User: The target is an ester cyclase from Halobacteriales. What kind of site does it offer this 86-residue minibinder?

Target sequence: MEDVDENKEVVNRLINEFVNEGNEAVADELLAADYVRYDPDAPSGTQDADEFKAMIRTFGEAFPDAEVKIEEMIGEGDLVVFRGTETGTHEGEFVGHEPTGETFEITGLAMHRVRDGQITETWANWDMLGMMQQLGIVPTPDELTELSD

Starting binder: SKEIIKKVLSYAYQFAAIGDHSDIPKKKELLKKAKKLAKKMKKEKNREVVIYVIELLQKFLDNNGGFVSTIEYLIEILIILLKRML

A model of the two together, with the target as the first chain:
Amino acid sequence: MEDVDENKEVVNRLINEFVNEGNEAVADELLAADYVRYDPDAPSGTQDADEFKAMIRTFGEAFPDAEVKIEEMIGEGDLVVFRGTETGTHEGEFVGHEPTGETFEITGLAMHRVRDGQITETWANWDMLGMMQQLGIVPTPDELTELSD
Amino acid sequence: SKEIIKKVLSYAYQFAAIGDHSDIPKKKELLKKAKKLAKKMKKEKNREVVIYVIELLQKFLDNNGGFVSTIEYLIEILIILLKRML
Repeated sequence: MEDVDENKEVVNRLINEFVNEGNEAVADELLAADYVRYDPDAPSGTQDADEFKAMIRTFGEAFPDAEVKIEEMIGEGDLVVFRGTETGTHEGEFVGHEPTGETFEITGLAMHRVRDGQITETWANWDMLGMMQQLGIVPTPDELTELSD
Repeated sequence: SKEIIKKVLSYAYQFAAIGDHSDIPKKKELLKKAKKLAKKMKKEKNREVVIYVIELLQKFLDNNGGFVSTIEYLIEILIILLKRML
């Protein structure tokens, strides 16, 4: 039986110290050398540790106040799952769009496999479409139908 | 005419048939072809919204790749819009 409380702490530190605060040394400590993140919004659907760090760095430039709040976290065996809320303000260029100044609030789920104090795999799903719509980057269906005849 | 809309729709269906992270160059080519044809559409509002959606798709494919839920939404909306214009 894995130590679930220790594994939850690894995930807590990854989110609070790396994802929220940009401390890449923490990512280097907590992500396994063979780390893979499965994320449908990533360019090939997966990211290694370097790609994940680059994504967080780029995201933080567009949304300097971005924050993931862990709402609930559970663990069993070597798996830790959380549901979270992420907020931020669009203050930098993102996906080729100039900042809109709009805020977003979305939800997501992430499952992490933790072995020997390091995360080896993550499966993440965040409401990125909802974020794009809240930011005004992607129109809603109603907005698109209003633009056509 | 309806013939132009049918050809643009054909490119959109070809795009949608390609897997989410597969063959990005072909997806870009399909959008380029679709945009060129869409510029010939007669009704201004319809032409403008179709081009707008195609250009959004191009941006998401060019800058970072990925964004599967957004790209699927946009291509599905494009197909729905084009079918309603027929």

Model: The site spans the target's P40 to G45 loop, its F94 to H97 loop, and a largely hydrophobic stretch from M128 to the terminal D149. The binder meets it with helices 3 and 4 and nearby loops. All structures here are modeled, and every effect on binding is predicted from them, not measured.

User: The starting binder is our template. Its Y73, in helix 4, lies against target L129, V138 and P141 and hydrogen-bonds to the P139 backbone. True or false: Y73A would cost some binding.

Model: True, binding is predicted to fall. Alanine keeps only L129, and contacts from binder N46, V49 and Y52 also drop out. The tyrosine probably anchors this region through its ring and hydroxyl, so it stays.

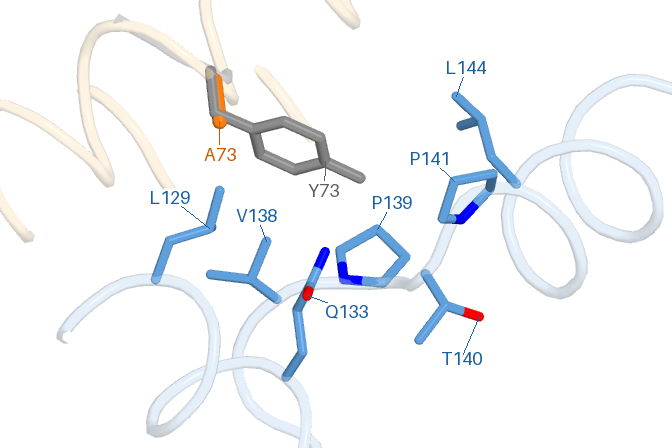
Y73A, with the old side chain gray, the new one orange, and target residues including L129, V138, P139 and P141 blue. Each close-up shows one of several predicted models, with close polar atoms joined by dashes; the text goes by what most predictions agree on, which may be fewer bonds.

User: Binder loop residue N64 only grazes target P43. Is the binder improved by N64W?

Model: It appears not; predicted binding hardly changes. Tryptophan reaches target P43, M55 and V95, but binder N46, V49 and Y52 lose contacts near the target's tail, perhaps canceling the gain.

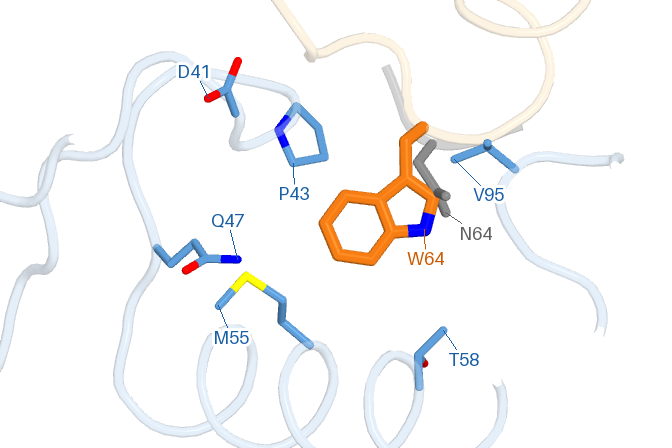
N64W beside target P43, M55 and V95.

User: I'm worried that N64G, removing that side chain near target P43, might wreck binding. Should I be?

Model: No, it is predicted to enhance it. Glycine still just brushes P43, and binder V68 loses a backbone hydrogen bond to target D41, so contacts don't explain the gain. Glycine may let the loop turn with less strain. This candidate becomes the template.

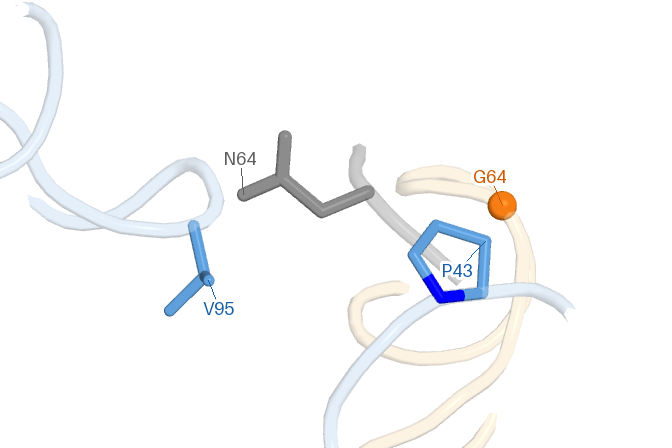
N64G near target P43 and V95.

User: Binder V68, in helix 4, rests on target P40. True or false: V68I would cost some binding.

Model: False; modeled binding is retained. Isoleucine only skims target P40 and D41, so its extra carbon seems to find nothing to fill.

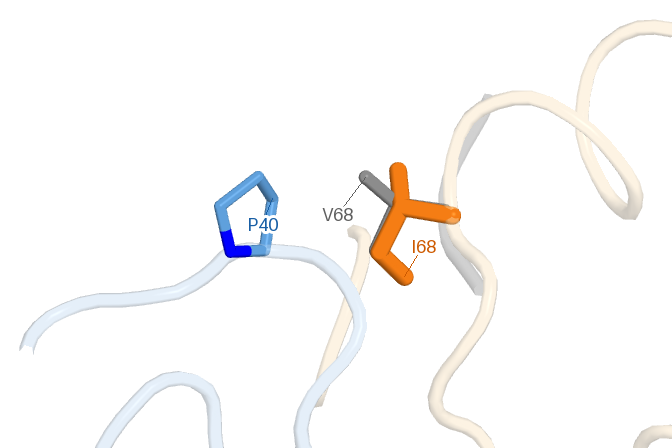
V68I next to target P40.

User: T70, also in binder helix 4, sits against target L129. Does T70F improve the binder?

Model: It appears not; predicted binding worsens sharply. The ring meets target M128, L129 and M132, and binder V68 and S69 gain hydrogen bonds to target D41. Despite those additions, the space is probably too tight for phenylalanine.

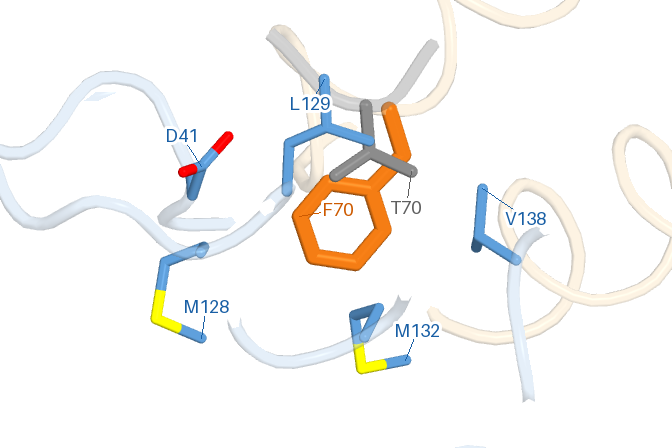
T70F among target D41, M128, L129 and M132.

User: Its neighbor, binder S69, has only a glancing contact with target L129. Should I worry about S69N?

Model: No, the prediction leaves binding about level. Asparagine remains at the fringe of L129, and a new backbone hydrogen bond between binder V68 and target P40 brings no evident benefit.

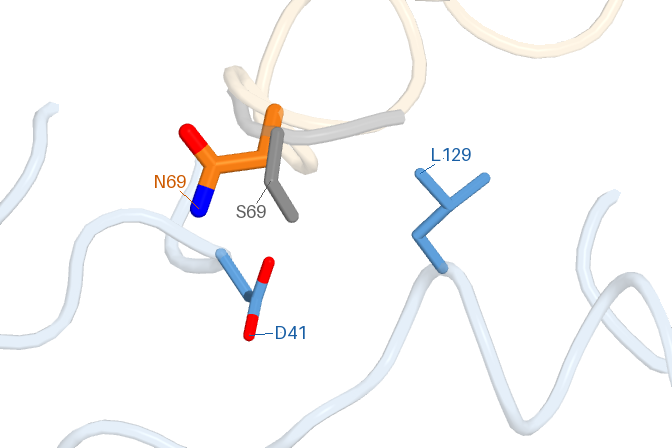
S69N near target D41 and L129.

User: Back to binder T70, against target L129. True or false: T70V would cost some binding.

Model: False; it gains predicted binding. Valine contacts target M128, L129 and M132, as phenylalanine does, but at about threonine's size. Trading a hydroxyl for a methyl likely suits this greasy patch without crowding it. The template now carries N64G+T70V.

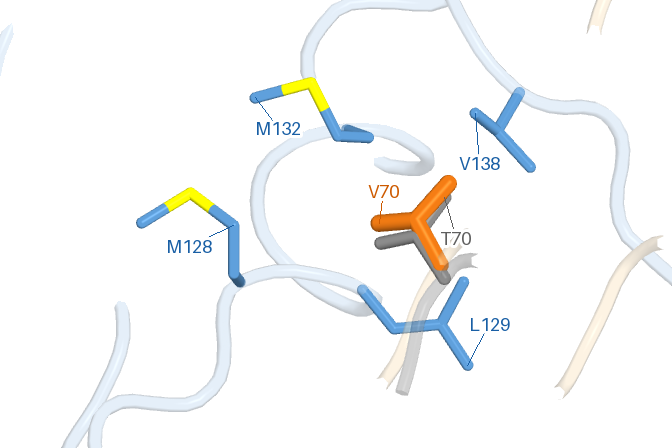
T70V facing target M128, L129 and M132.

User: Binder K59, in helix 3, leans on target H97. Is K59S an improvement?

Model: Apparently not; computed binding is much the same. Serine hydrogen-bonds to H97, plausibly exchanging one modest interaction for another.

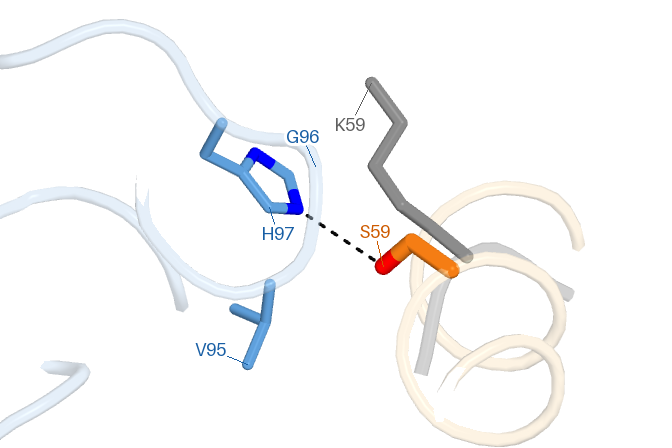
K59S beside target V95, G96 and H97.

User: Binder loop residue F67 nestles against target F94, V95 and M128, with its backbone hydrogen-bonded to that of D41. Could F67W wreck binding?

Model: No, binding is expected to hold. Tryptophan keeps those contacts and adds target M132, while binder V68 gains a bond to target D41 and binder V70 loses target M128. Either aromatic seems to serve here.

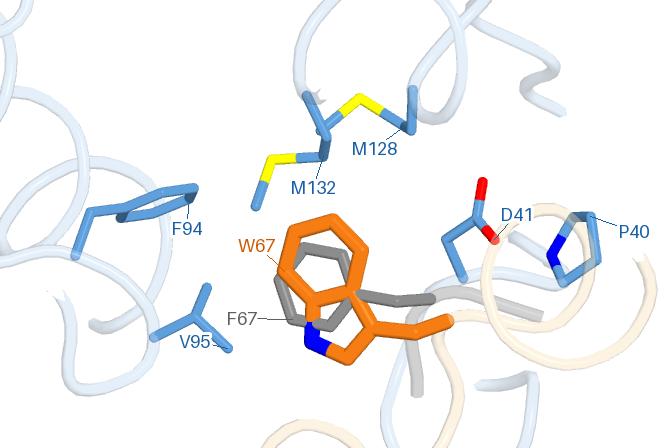
F67W among target D41, F94, V95, M128 and M132.

User: Y52, in binder helix 3, covers target P139, L144 and L147. True or false: Y52F would cost some binding.

Model: False; predicted binding is preserved, although phenylalanine keeps only the P139 contact. The hydroxyl appears dispensable at this position.

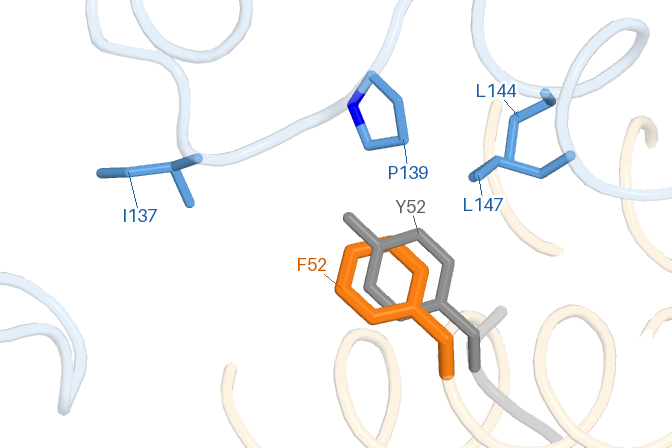
Y52F with target P139, L144 and L147.

User: Binder K43, in a loop, scarcely reaches target D149. Is the binder improved by K43R?

Model: It appears not; modeled binding stays level. Arginine likewise only grazes D149, though binder N46, V53 and I77 pick up contacts. The position is probably too peripheral for this replacement to matter.

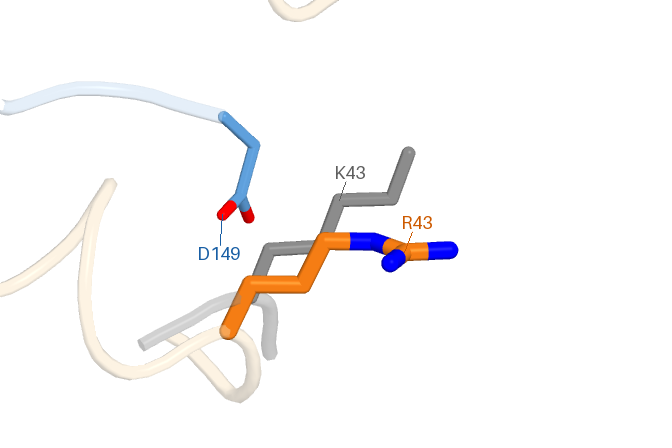
K43R near target D149.

User: Binder K45, in helix 3, lies along target S148 and D149. I'm worried K45R might spoil binding. Should I be?

Model: No, it is predicted to leave binding alone. Arginine forms a salt bridge with D149 and hydrogen-bonds to the backbone of target E146 and L147. At a chain end, mobility and competing water may make such bonds worth little.

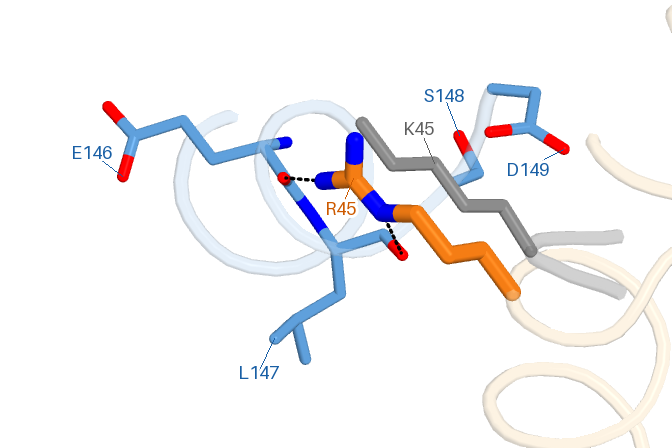
K45R alongside target E146, L147, S148 and D149.

User: Binder L56, also in helix 3, touches target P139. True or false: L56F would cost some binding.

Model: True, and the predicted loss is large. Phenylalanine meets target H97, I137 and V138 as well as P139. That wider reach probably reflects crowding where leucine already fits, and the template keeps L56.

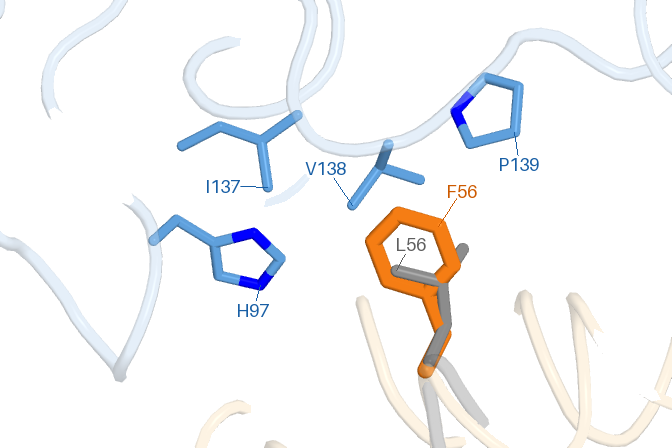
L56F among target H97, I137, V138 and P139.

User: Further along that helix, binder F60 sits against target V95, M132, I137 and V138. Does F60Y improve things?

Model: It seems not; computed binding barely moves. Tyrosine gains a hydrogen bond to target H97 but loses I137, with mixed contact changes elsewhere. The bond may only repay the cost of taking the hydroxyl out of water.

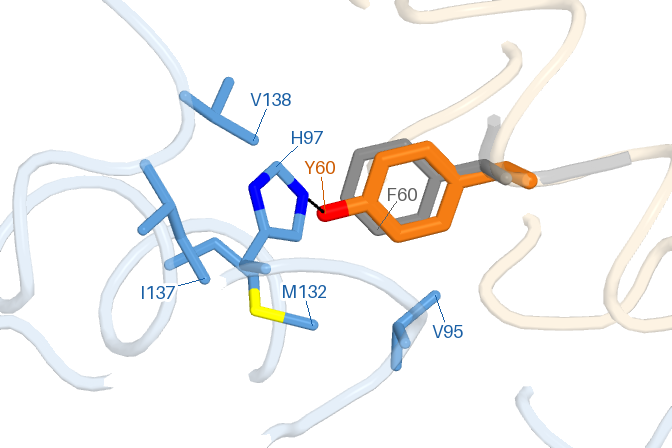
F60Y with target V95, H97, M132, I137 and V138.

User: Binder I77, in helix 4, contacts target L144. Should I worry that I77Q might wreck binding?

Model: No, binding is expected to strengthen. Glutamine lies against target P141 and L144, and binder N46 gains contact with target D149. Its methylenes may cover the edge of the patch while its amide stays in water. The template becomes N64G+T70V+I77Q.

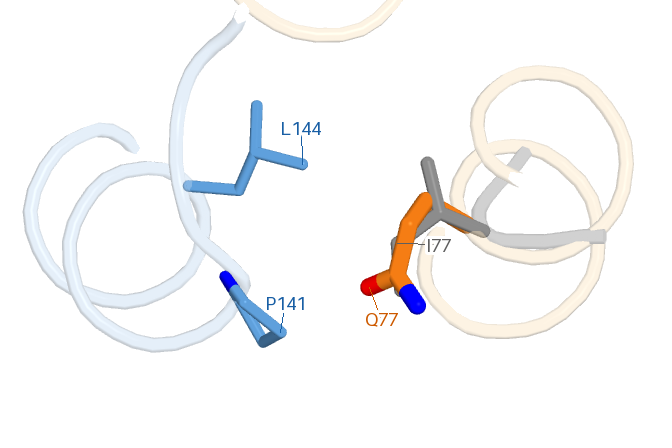
I77Q beside target P141 and L144.

User: Consider binder K43 again, just brushing target D149. True or false: K43N would cost some binding.

Model: False; binding holds in the prediction. Asparagine touches and hydrogen-bonds to D149, but binder K45 and N46 stop resting against it, which suggests an even trade.

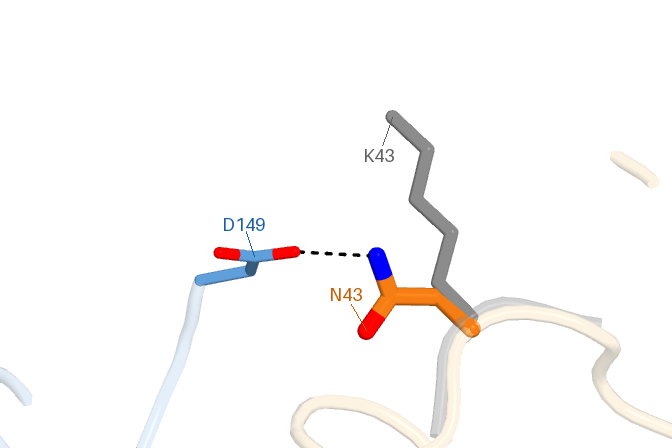
K43N next to target D149.

User: Binder L74, in helix 4, makes only faint contact with target V138. Is the binder improved by L74F?

Model: It appears not; predicted binding is far worse. The ring presses on target V138 and P139, while binder F67 loses target F94 and binder Y73 loses a hydrogen bond to target Q133. The bulk likely disturbs the fit of these neighbors, so L74 stays.

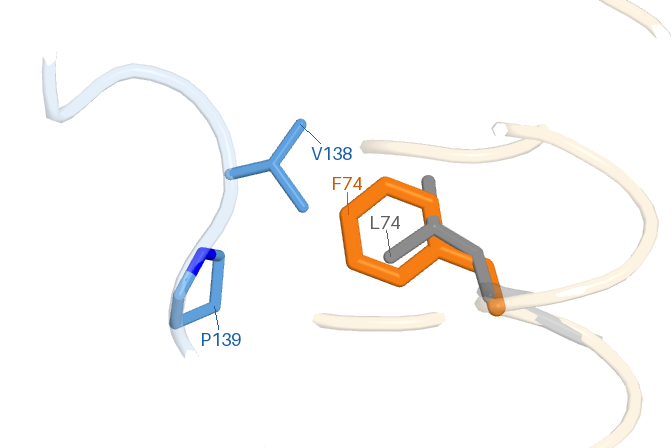
L74F facing target V138 and P139.

User: Binder V68 still rests on target P40. I'm worried V68M might hurt binding. Should I be?

Model: No, modeled binding is about the same. Methionine gives up P40, and binder H21 loses its hold on target P40, A42 and G45. New hydrogen bonds from the binder's M68 backbone and S69 to target D41 may compensate.

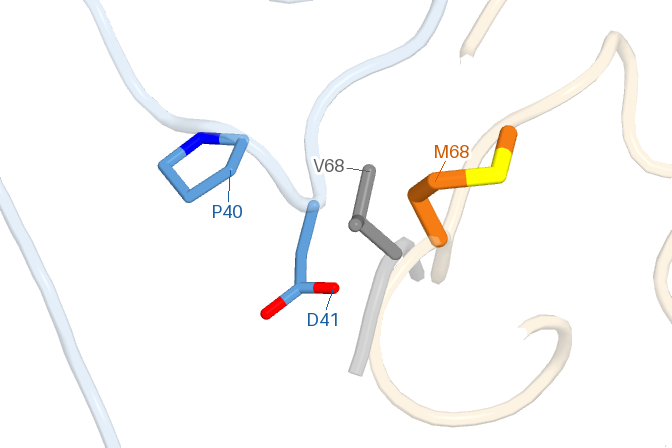
V68M near target P40 and D41.

User: Which candidate is best overall?

Model: The template with N64G+T70V+I77Q. It is predicted to bind far better than the starting binder, and its interface is modeled with confidence.

Its sequence: SKEIIKKVLSYAYQFAAIGDHSDIPKKKELLKKAKKLAKKMKKEKNREVVIYVIELLQKFLDNGGGFVSVIEYLIEQLIILLKRML

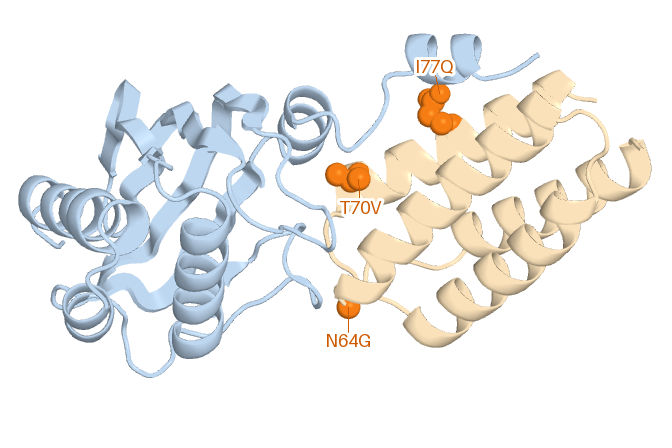
The whole final complex, with the target pale blue, the binder pale orange and the side chains changed by N64G+T70V+I77Q as orange spheres.

User: What does this target want from a binder?

Model: The predictions favor a closely fitted hydrophobic core. Binder positions 60 and 67 place aromatics against the target patch around V95 and M132, with F or Y accepted at 60 and F or W at 67. Binder Y73 spans target L129, V138 and P141 and bonds to the P139 backbone; cutting it to alanine weakens predicted binding. Binder position 70 does best with a small nonpolar valine facing target M128 and L129.

Around that core, the models favor glycine in the binder loop at 64 and glutamine at 77, beside target P141 and L144. Binder H21 and the F67 backbone hydrogen-bond to the target's P40 to G45 loop, while binder V49, Y52 and V53 cover the region of target L144 and L147. The polar replacements at binder 43, 45, 59 and 69 make little predicted difference, even when they add bonds.

Above all, avoid phenylalanine at binder 56, 70 and 74, where the predictions prefer leucine, valine and leucine. Each ring touches more of the target than the residue it replaces, yet is predicted to bind far worse, so fit seems to matter more than added contact.